Nanobody mutations against a Bacillales Suppressor of fused-like protein

The target was a Suppressor of fused-like domain-containing protein from Bacillales: MSNQEVSPSGIPIYHHEAKERDIDFAVGDEAAIQRITTHVEQHIGPVTNVFHELVSDRVHLDILLVPPTPRRNYYTLVTCGMSNLPMTVPEGAENFRYAELMLCLPPSWAVTEEAFRKEEHYWPVRMLKTLARLPHDYGTWLYHAHTIPNGDPAQPYARSTKLAGMLVELPTIVDDPHAFFTLNMEPGKAVHFFTLIPLYAEEMNLKLTQGTEALLEKLAQAGVNELVQPDRKNVAKKKWFGLF

The starting nanobody, numbered sequentially along its chain, was: QVQLVETGGGLVQPGGSLRLSCTASGFKPKFHEMNWVRQAPGKGLEWLSGIFGYFDFTYYADSVKGRFTISRDNAKNTLYLQMNSLQPDDTAVYFCAKNGDNLSPTTFLAFLDIWGQGTQVTVSS

A model of the two together, with the target as the first chain:
């Protein structure tokens, strides 16, 4: 009957060990939710909606919504709960163990529960949730300049776009990005807020073939930021032909 | 050839100040995270400060916050660490380092992949 929870190399595969050491996330979740919500409201704007996740007991992941205003004419979506667990970071990166993710949507984006039944509207929220869990599910981390393709080979997120991966980047369109990027939750726990920038497959390939500098320079020159634009210019594509 | 070279170390009295420089060649520092790390005698590596990307996001370890300031001059490809209110326990070899070009979470390489040779800072009364 004993199932072999040992890898092919003989190393034990650990399942459910964290369950015996789990603490009460409900109490810690409430305090963390309040601190993250306050931080978002101080630096971005009032949180008017929270999209609750119904599926997981280990990490309760919410998405905070800040609606557009005349001054900030876009939706802002921020995860709340990714930072309840540390990511697995390489030696030397211990300051970056805790993170939350965000992105922005145009004011014309359909952000209702009804609209979210269609993938054309839902994929940014789905990807926030998916990537917020990725470090915990796979024992890894998310960090500045990471690219995460949507599958292998990378597939578009929806029929309405050719965007097929995510770049982890720093927030740029909030009023004071330096003040927003880091929330000191408590001594020894800093939470960093990274943005997700959807990328085309060719843009991810540009990073692979020419490095981070080449991609980031082209994105900056084109004004690409965390505001999702499903049909934006692909900065890695050559013009179809010369002057035309 | 990617290279980092630190200068500016030396002997300083407690309470004094010192500015370290790190000159980069073979890449443009403004598109990378650049870091200062130190190693005190008989101790492990201690990360001190970093500066990100084209927006110059700066951040600091608690042990140096308020005393040290990281900056850079992109025209000279040079990273700086201004160190004020130095104390004897700041005595260390100071390194600048570039973060690795990690392509994805599953391509897990060293956090800091290119290092300078280091410069000695000694704070002694």
């Amino acid at each position: 009957m004993s199932n072999q929870e040992v890898s092919p190399s003989g190393i034990p595969i650990y399942h459910h060990e964290a369950k015996e050491r789990d603490i009460d996330f409900a109490v810690g979740d409430e305090a963390a939710i309040q601190r993250i919500t306050t931080h978002v409201e101080q630096h971005i704007g009032p949180v008017t909606n929270v999209f609750h996740e119904l599926v997981s007991d280990r990490v309760h992941l919410d998405i905070l919504l800040v609606p557009p205003t005349p001054r900030r004419n876009y939706y802002t979506l921020v995860t709340c709960g990714m930072s309840n667990l540390p990511m697995t970071v390489p030696e030397g990166a211990e300051n970056f163990r805790y993170a939350e993710l965000m992105l922005c949507l145009p004011p014309s984006w359909a952000v209702t529960e009804e609209a979210f039944r269609k993938e054309e509207h839902y994929w940014p929220v789905r990807m926030l949730k998916t990537l917020a869990r990725l470090p915990h599910d796979y024992g890894t981390w998310l960090y500045h300049a990471h690219t995460i393709p949507n599958g292998d080979p990378a597939q578009p997120y929806a029929r309405s776009t050719k965007l097929a991966g995510m770049l982890v980047e720093l927030p740029t369109i909030v009023d004071d990005p330096h003040a927003f990027f880091t929330l000191n939750m408590e001594p020894g726990k800093a939470v960093h807020f990274f943005t997700l920038i959807p990328l085309y497959a060719e843009e991810m390939n540009l990073k692979l073939t020419q490095g981070t500098e080449a991609l980031l320079e082209k994105l900056a020159q084109a004004g690409v930021n965390e505001l999702v634009q499903p049909d934006r210019k692909n900065v890695a594509k050559k013009k179809w032909f010369g002057l035309f | 050839q990617v290279q980092l070279v630190e200068t500016g170390g030396g002997l300083v009295q407690p309470g004094g100040s010192l500015r370290l420089s790190c000159t980069a060649s073979g890449f443009k520092p403004k598109f990378h995270e650049m870091n200062w790390v130190r190693q005190a005698p008989g101790k492990g590596l201690e990360w001190l400060s970093g500066i990100f990307g084209y927006f110059d996001f700066t951040y600091y370890a608690d042990s140096v916050k308020g005393r040290f300031t990281i900056s850079r001059d992109n025209a000279k490809n040079t990273l700086y660490l201004q160190m004020n209110s130095l104390q004897p326990d700041d005595t260390a070899v100071y390194f600048c380092a570039k973060n690795g070009d990690n392509l994805s979470p599953t391509t897990f390489l060293a956090f800091l992949d290119i290092w300078g040779q280091g410069t000695q800072v000694t704070v002694s009364s």

All structures and binding outcomes here were predicted by computer, not measured.

The first variant combined K28R, T106P and T107S, and its predicted binding was far better than the starting design's. In CDR1, Lys28 had formed a salt bridge with target Glu217, while Arg28 bridged both Glu213 and Glu217, as its broad guanidinium group allows. In CDR3, Pro106 and Ser107 grazed target Pro90 and Glu91, where the threonines had made no lasting contact. The binder also shifted on the target, and no single mutation could be credited. This variant became the current lead.

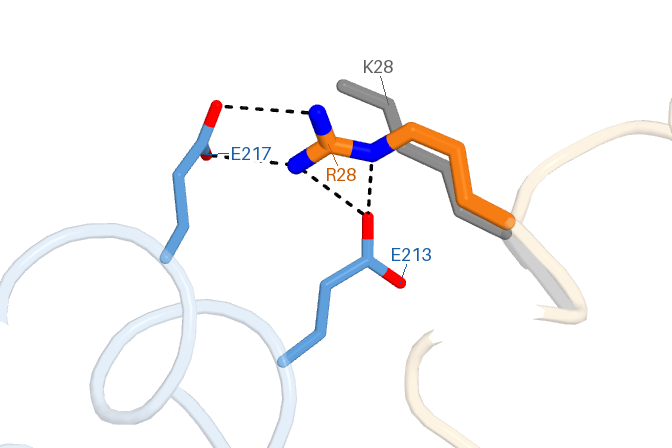
K28R is shown with the old side chain in gray, the new one in orange, and target Glu213 and Glu217 in blue. Dashes in these pictures mark polar contacts in a single prediction; the discussion ignores those that don't recur across predictions.

E33D, D101Y and F108M together sent predicted affinity sharply down. In the lead, binder Glu33 and Asp101 hydrogen-bonded to target Tyr143 and Thr212 respectively, and Phe108 lay against target Gly92 and Ala93. The variant could not be placed reliably on the target, so the damage could not be traced to one mutation. All three were dropped.

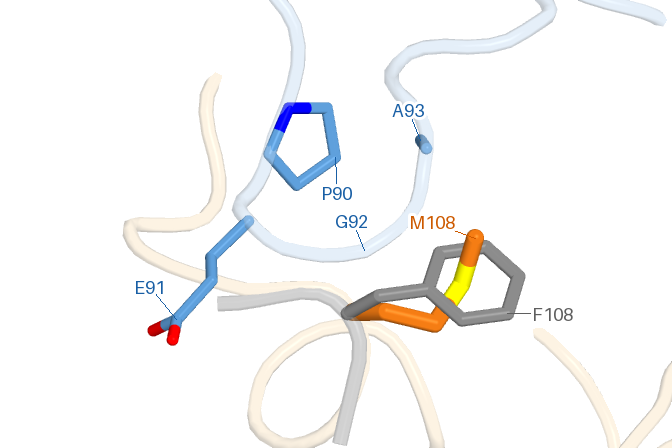
F108M is shown with target Pro90, Glu91, Gly92 and Ala93.

Relative to the current lead, Y59R lowered predicted affinity and was not kept. Like the tyrosine, Arg59 in CDR2 rested against target Phe96, and it added a hydrogen bond to target Tyr143. However, binder Tyr54 lost its hydrogen bond to the backbone of target Pro171. A flexible, charged chain may have supported this part of the interface less well than a ring.

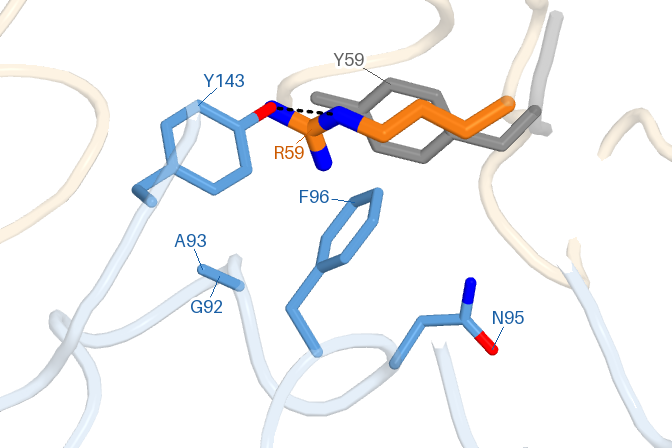
Y59R is shown with target Asn95, Phe96 and Tyr143.

With F52I introduced, modelled affinity held about steady. Phe52 in CDR2 had touched target Phe96, Tyr143, His144, Leu170 and Phe181, whereas Ile52 reached only Leu170. New contacts elsewhere, including a hydrogen bond from binder Tyr59 to target Tyr143, may have made up the difference. The lead retained Phe52.

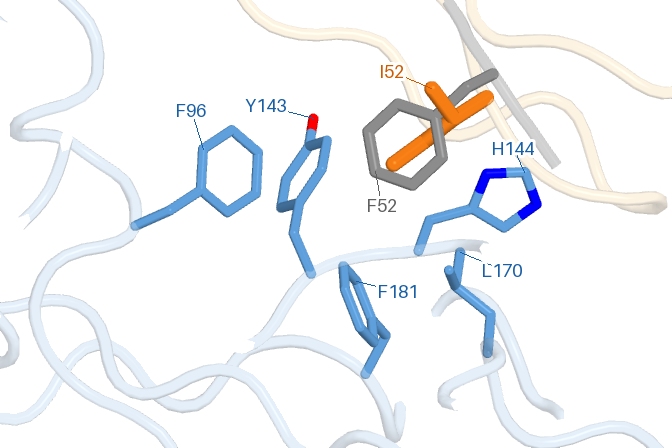
F52I is shown with target Phe96, Tyr143, His144, Leu170 and Phe181.

F57I weakened predicted binding and was set aside. Phe57 in CDR2 had sat against target Phe96 and Phe181, and Ile57 kept Phe181 but exchanged Phe96 for Leu170. Both side chains are hydrophobic, which suggested that the two target rings were better matched by another ring than by a branched chain.

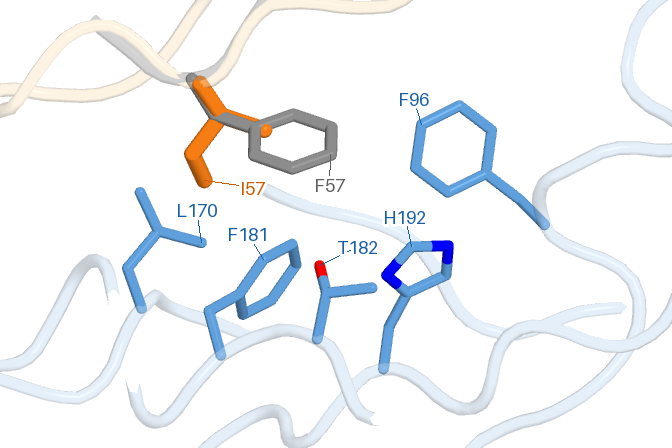
F57I is shown with target Phe96, Leu170 and Phe181.

Adding R28Y, F55N and Y59F to the current lead greatly loosened its predicted grip, and the set was discarded. It removed the charge that paired with target Glu213 and Glu217, made residue 55 polar where it had faced target Leu170 and Phe181, and took the hydroxyl off binder Tyr59. No dependable bound structure emerged to show which change mattered most.

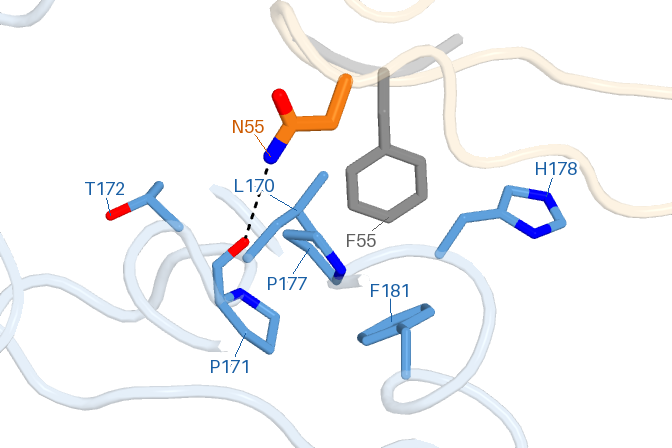
F55N is shown with target Leu170, Pro177, His178 and Phe181.

For F108Q, predicted binding was far worse than the current lead's. Phe108 in CDR3 had covered target Gly92 and Ala93 while its backbone hydrogen-bonded to that of target Glu91. The variant's placement was uncertain, but a polar amide was plausibly a poor substitute for a flat ring against these small loop residues. Phe108 stayed.

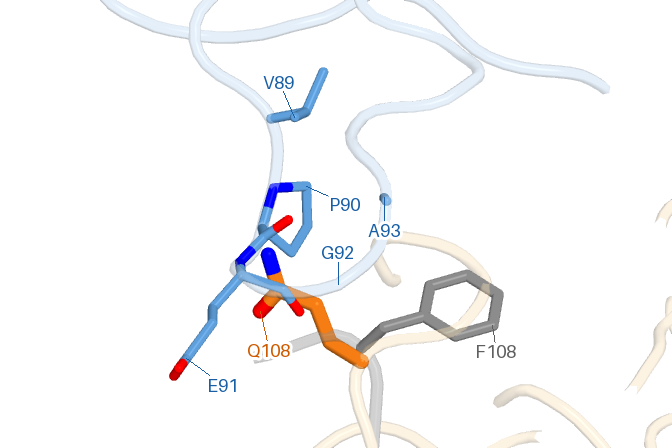
F108Q, laid onto the earlier design's pose, is shown with target Val89 through Ala93.

S107Y brought computed affinity steeply down and was rejected. Ser107 had only brushed target Pro90 and Glu91, and Tyr107 made similarly faint contact with target Thr140. The binder shifted, with Tyr54 losing its bond to target Pro171 and Phe55 leaving target Leu170. The bulky ring may have been hard to accommodate in the lead's binding arrangement.

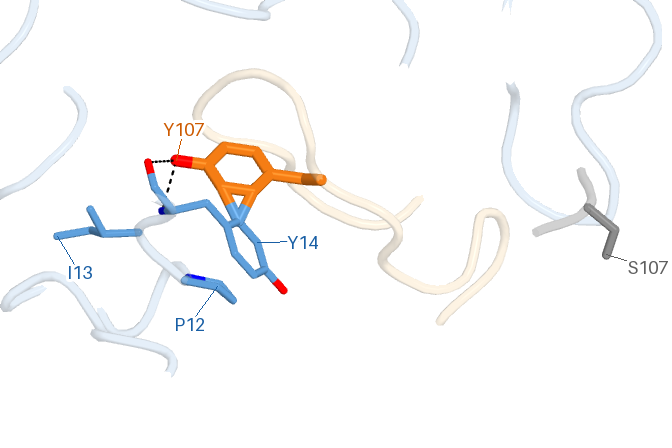
S107Y, with the old binder laid onto the new pose, is shown with target Pro12, Ile13 and Tyr14.

Against the current lead, Y59A greatly lowered expected affinity. Ala59 still touched target Phe96, so the local contact alone did not explain the drop. Elsewhere, binder Phe52 lost target Tyr143 and binder Tyr54 lost its bond to target Pro171, as with Y59R. This suggested that Tyr59, which was retained, helped position the rest of CDR2.

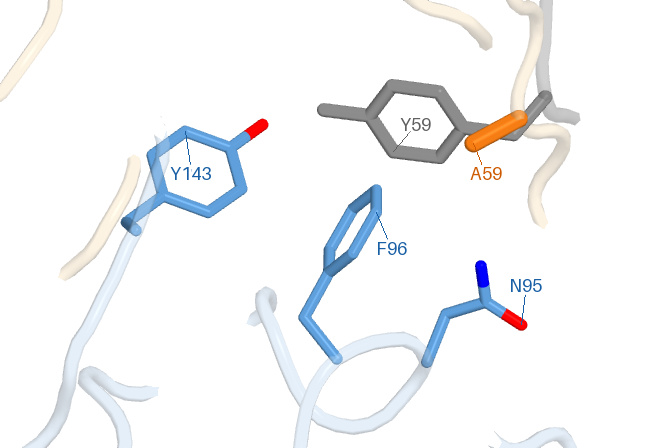
Y59A is shown with target Asn95, Phe96 and Tyr143.

With E33V in place, predicted affinity fell. Val33 in CDR1 still leaned on target Tyr143 but could not accept the hydrogen bond that Glu33 had formed with it. No other contact changed, making that bond the likely reason, and the lead kept its glutamate.

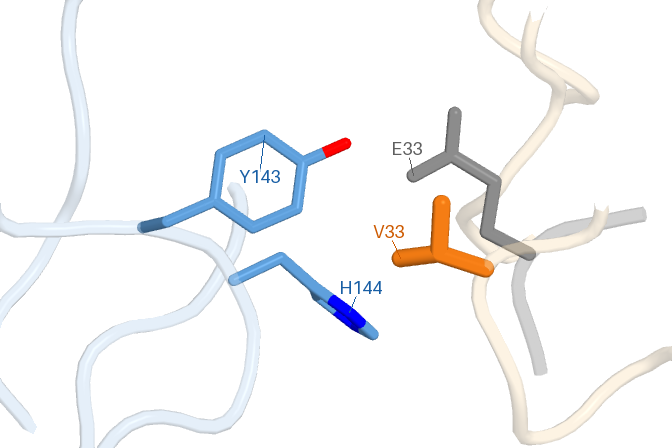
E33V is shown with target Tyr143 and His144.

F31L, G53A and S107F together severely weakened modelled binding and were not carried forward. Binder Phe31 had rested on the target helix bearing Glu213, Leu216 and Glu217, and Gly53 had lightly touched target His144 and Leu170. The variant gave no trustworthy bound structure. A large ring at position 107 echoed S107Y, but the other two mutations could also have contributed.

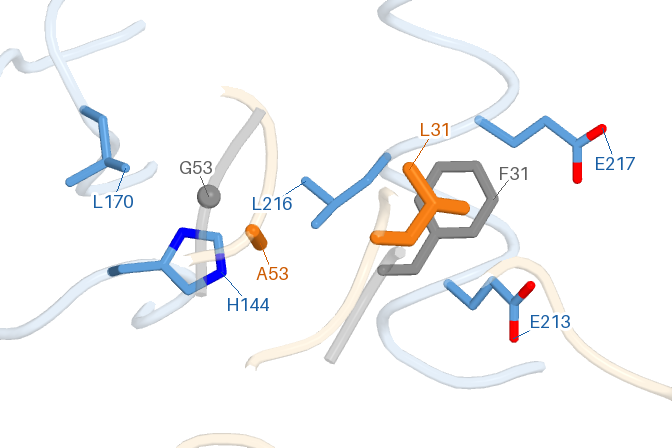
F31L and G53A are shown with target His144, Leu170, Glu213, Leu216 and Glu217.

Putting F27Y into the current lead loosened its predicted hold on the target, so Phe27 remained. Either ring at this CDR1 position only skimmed target Glu213. Binder Phe52 lost contact with target Tyr143, but the contacts offered no clear explanation for the cost of the added hydroxyl.

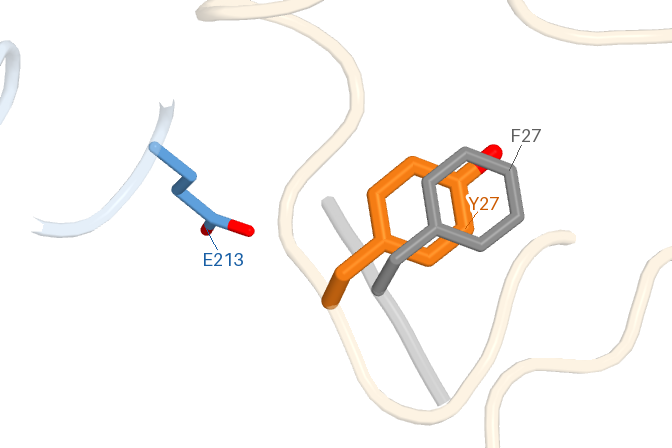
F27Y is shown with target Glu213.

The F52V variant was predicted to bind less well than the current lead and was dropped. Val52 kept target His144 and Leu170 but lost the rings of Phe96, Tyr143 and Phe181. Isoleucine had lost those too without a penalty, so the difference may have lain nearby: with the smaller valine, binder Tyr54 also lost its bond to target Pro171 and its contacts with Thr172 and Pro177.

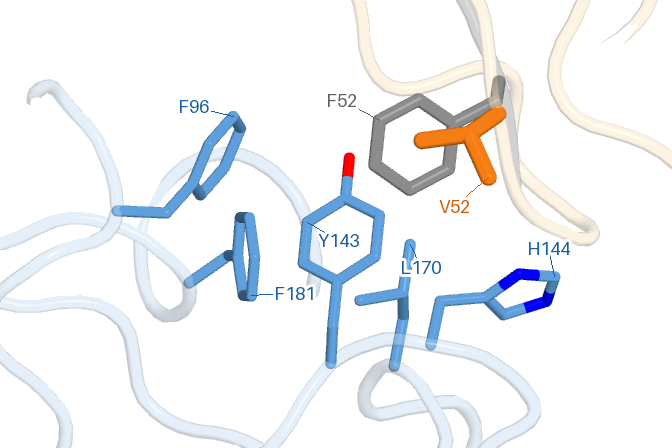
F52V is shown with target Phe96, Tyr143, His144, Leu170 and Phe181.

F55Q pushed predicted affinity far down. Phe55 in CDR2 had nestled against target Leu170, Pro177, His178 and Phe181. Gln55 kept Pro177 and His178 and gained a backbone hydrogen bond to the latter, but gave up Leu170 and Phe181. The new bond apparently could not replace the hydrophobic contact, and the lead was unchanged.

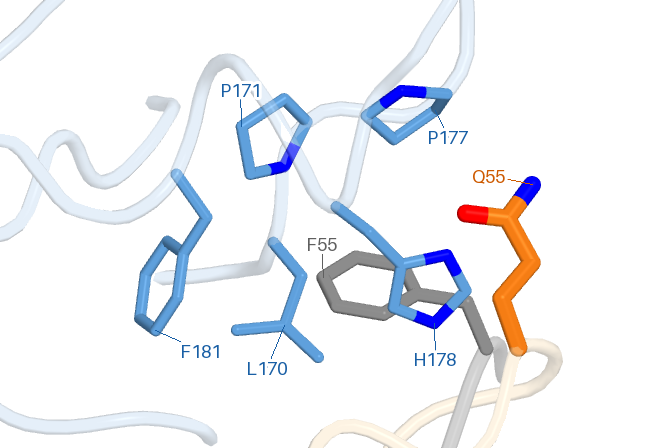
F55Q is shown with target Leu170, Pro171, Pro177, His178 and Phe181.

Compared with the current lead, S104Y raised predicted affinity. Ser104 in CDR3 had scarcely reached target Thr140, whereas Tyr104 lay against target Trp141 and His146. Its ring probably covered aromatic surface that serine was too short to use. Binder Glu33 also gained a hydrogen bond to target His144, although Phe52 lost target Tyr143. The mutation was kept.

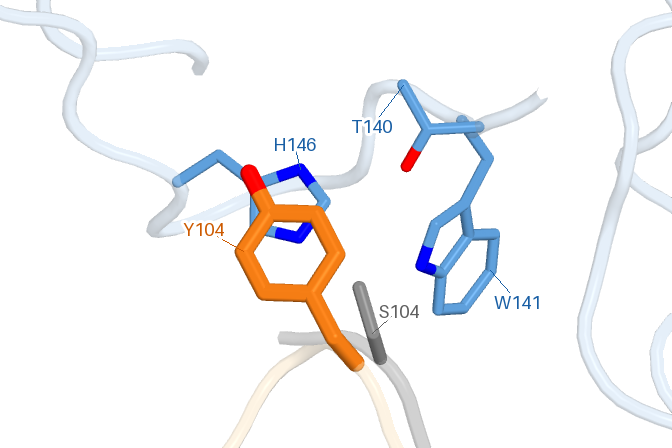
S104Y is shown with target Thr140, Trp141 and His146.

The best design overall carried K28R, S104Y, T106P and T107S, had a confidently modelled interface, and was predicted to bind far better than the start: QVQLVETGGGLVQPGGSLRLSCTASGFRPKFHEMNWVRQAPGKGLEWLSGIFGYFDFTYYADSVKGRFTISRDNAKNTLYLQMNSLQPDDTAVYFCAKNGDNLYPPSFLAFLDIWGQGTQVTVSS

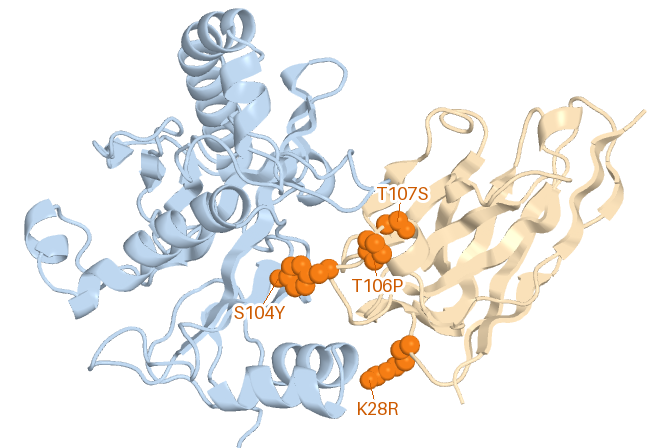
The final complex is shown with the target in pale blue, the binder in pale orange, and the side chains changed by K28R, S104Y, T106P and T107S as orange spheres.

The predictions favored an aromatic CDR2 against the hydrophobic surface formed by target Phe96, Leu170, Pro177 and Phe181. Binder Phe55, Phe57 and Tyr59 each did better than their tested replacements, while position 52 accepted isoleucine but did worse with valine. Several weaker variants lost the bond from binder Tyr54 to target Pro171, suggesting that it was worth preserving. In CDR3, the predictions favored Tyr104 against target Trp141 and His146, and Phe108 over target Gly92 and Ala93.

Among polar contacts, they favored binder Glu33 as a hydrogen-bond partner for target Tyr143. Binder Arg28, facing target Glu213 and Glu217, was favored as part of a set with Pro106 and Ser107. The changes to avoid, by these predictions, were polar replacements for binder Phe55 or Phe108, loss of the ring at 57 or 59, valine at 33, tyrosine at 27, and a bulky ring at 107.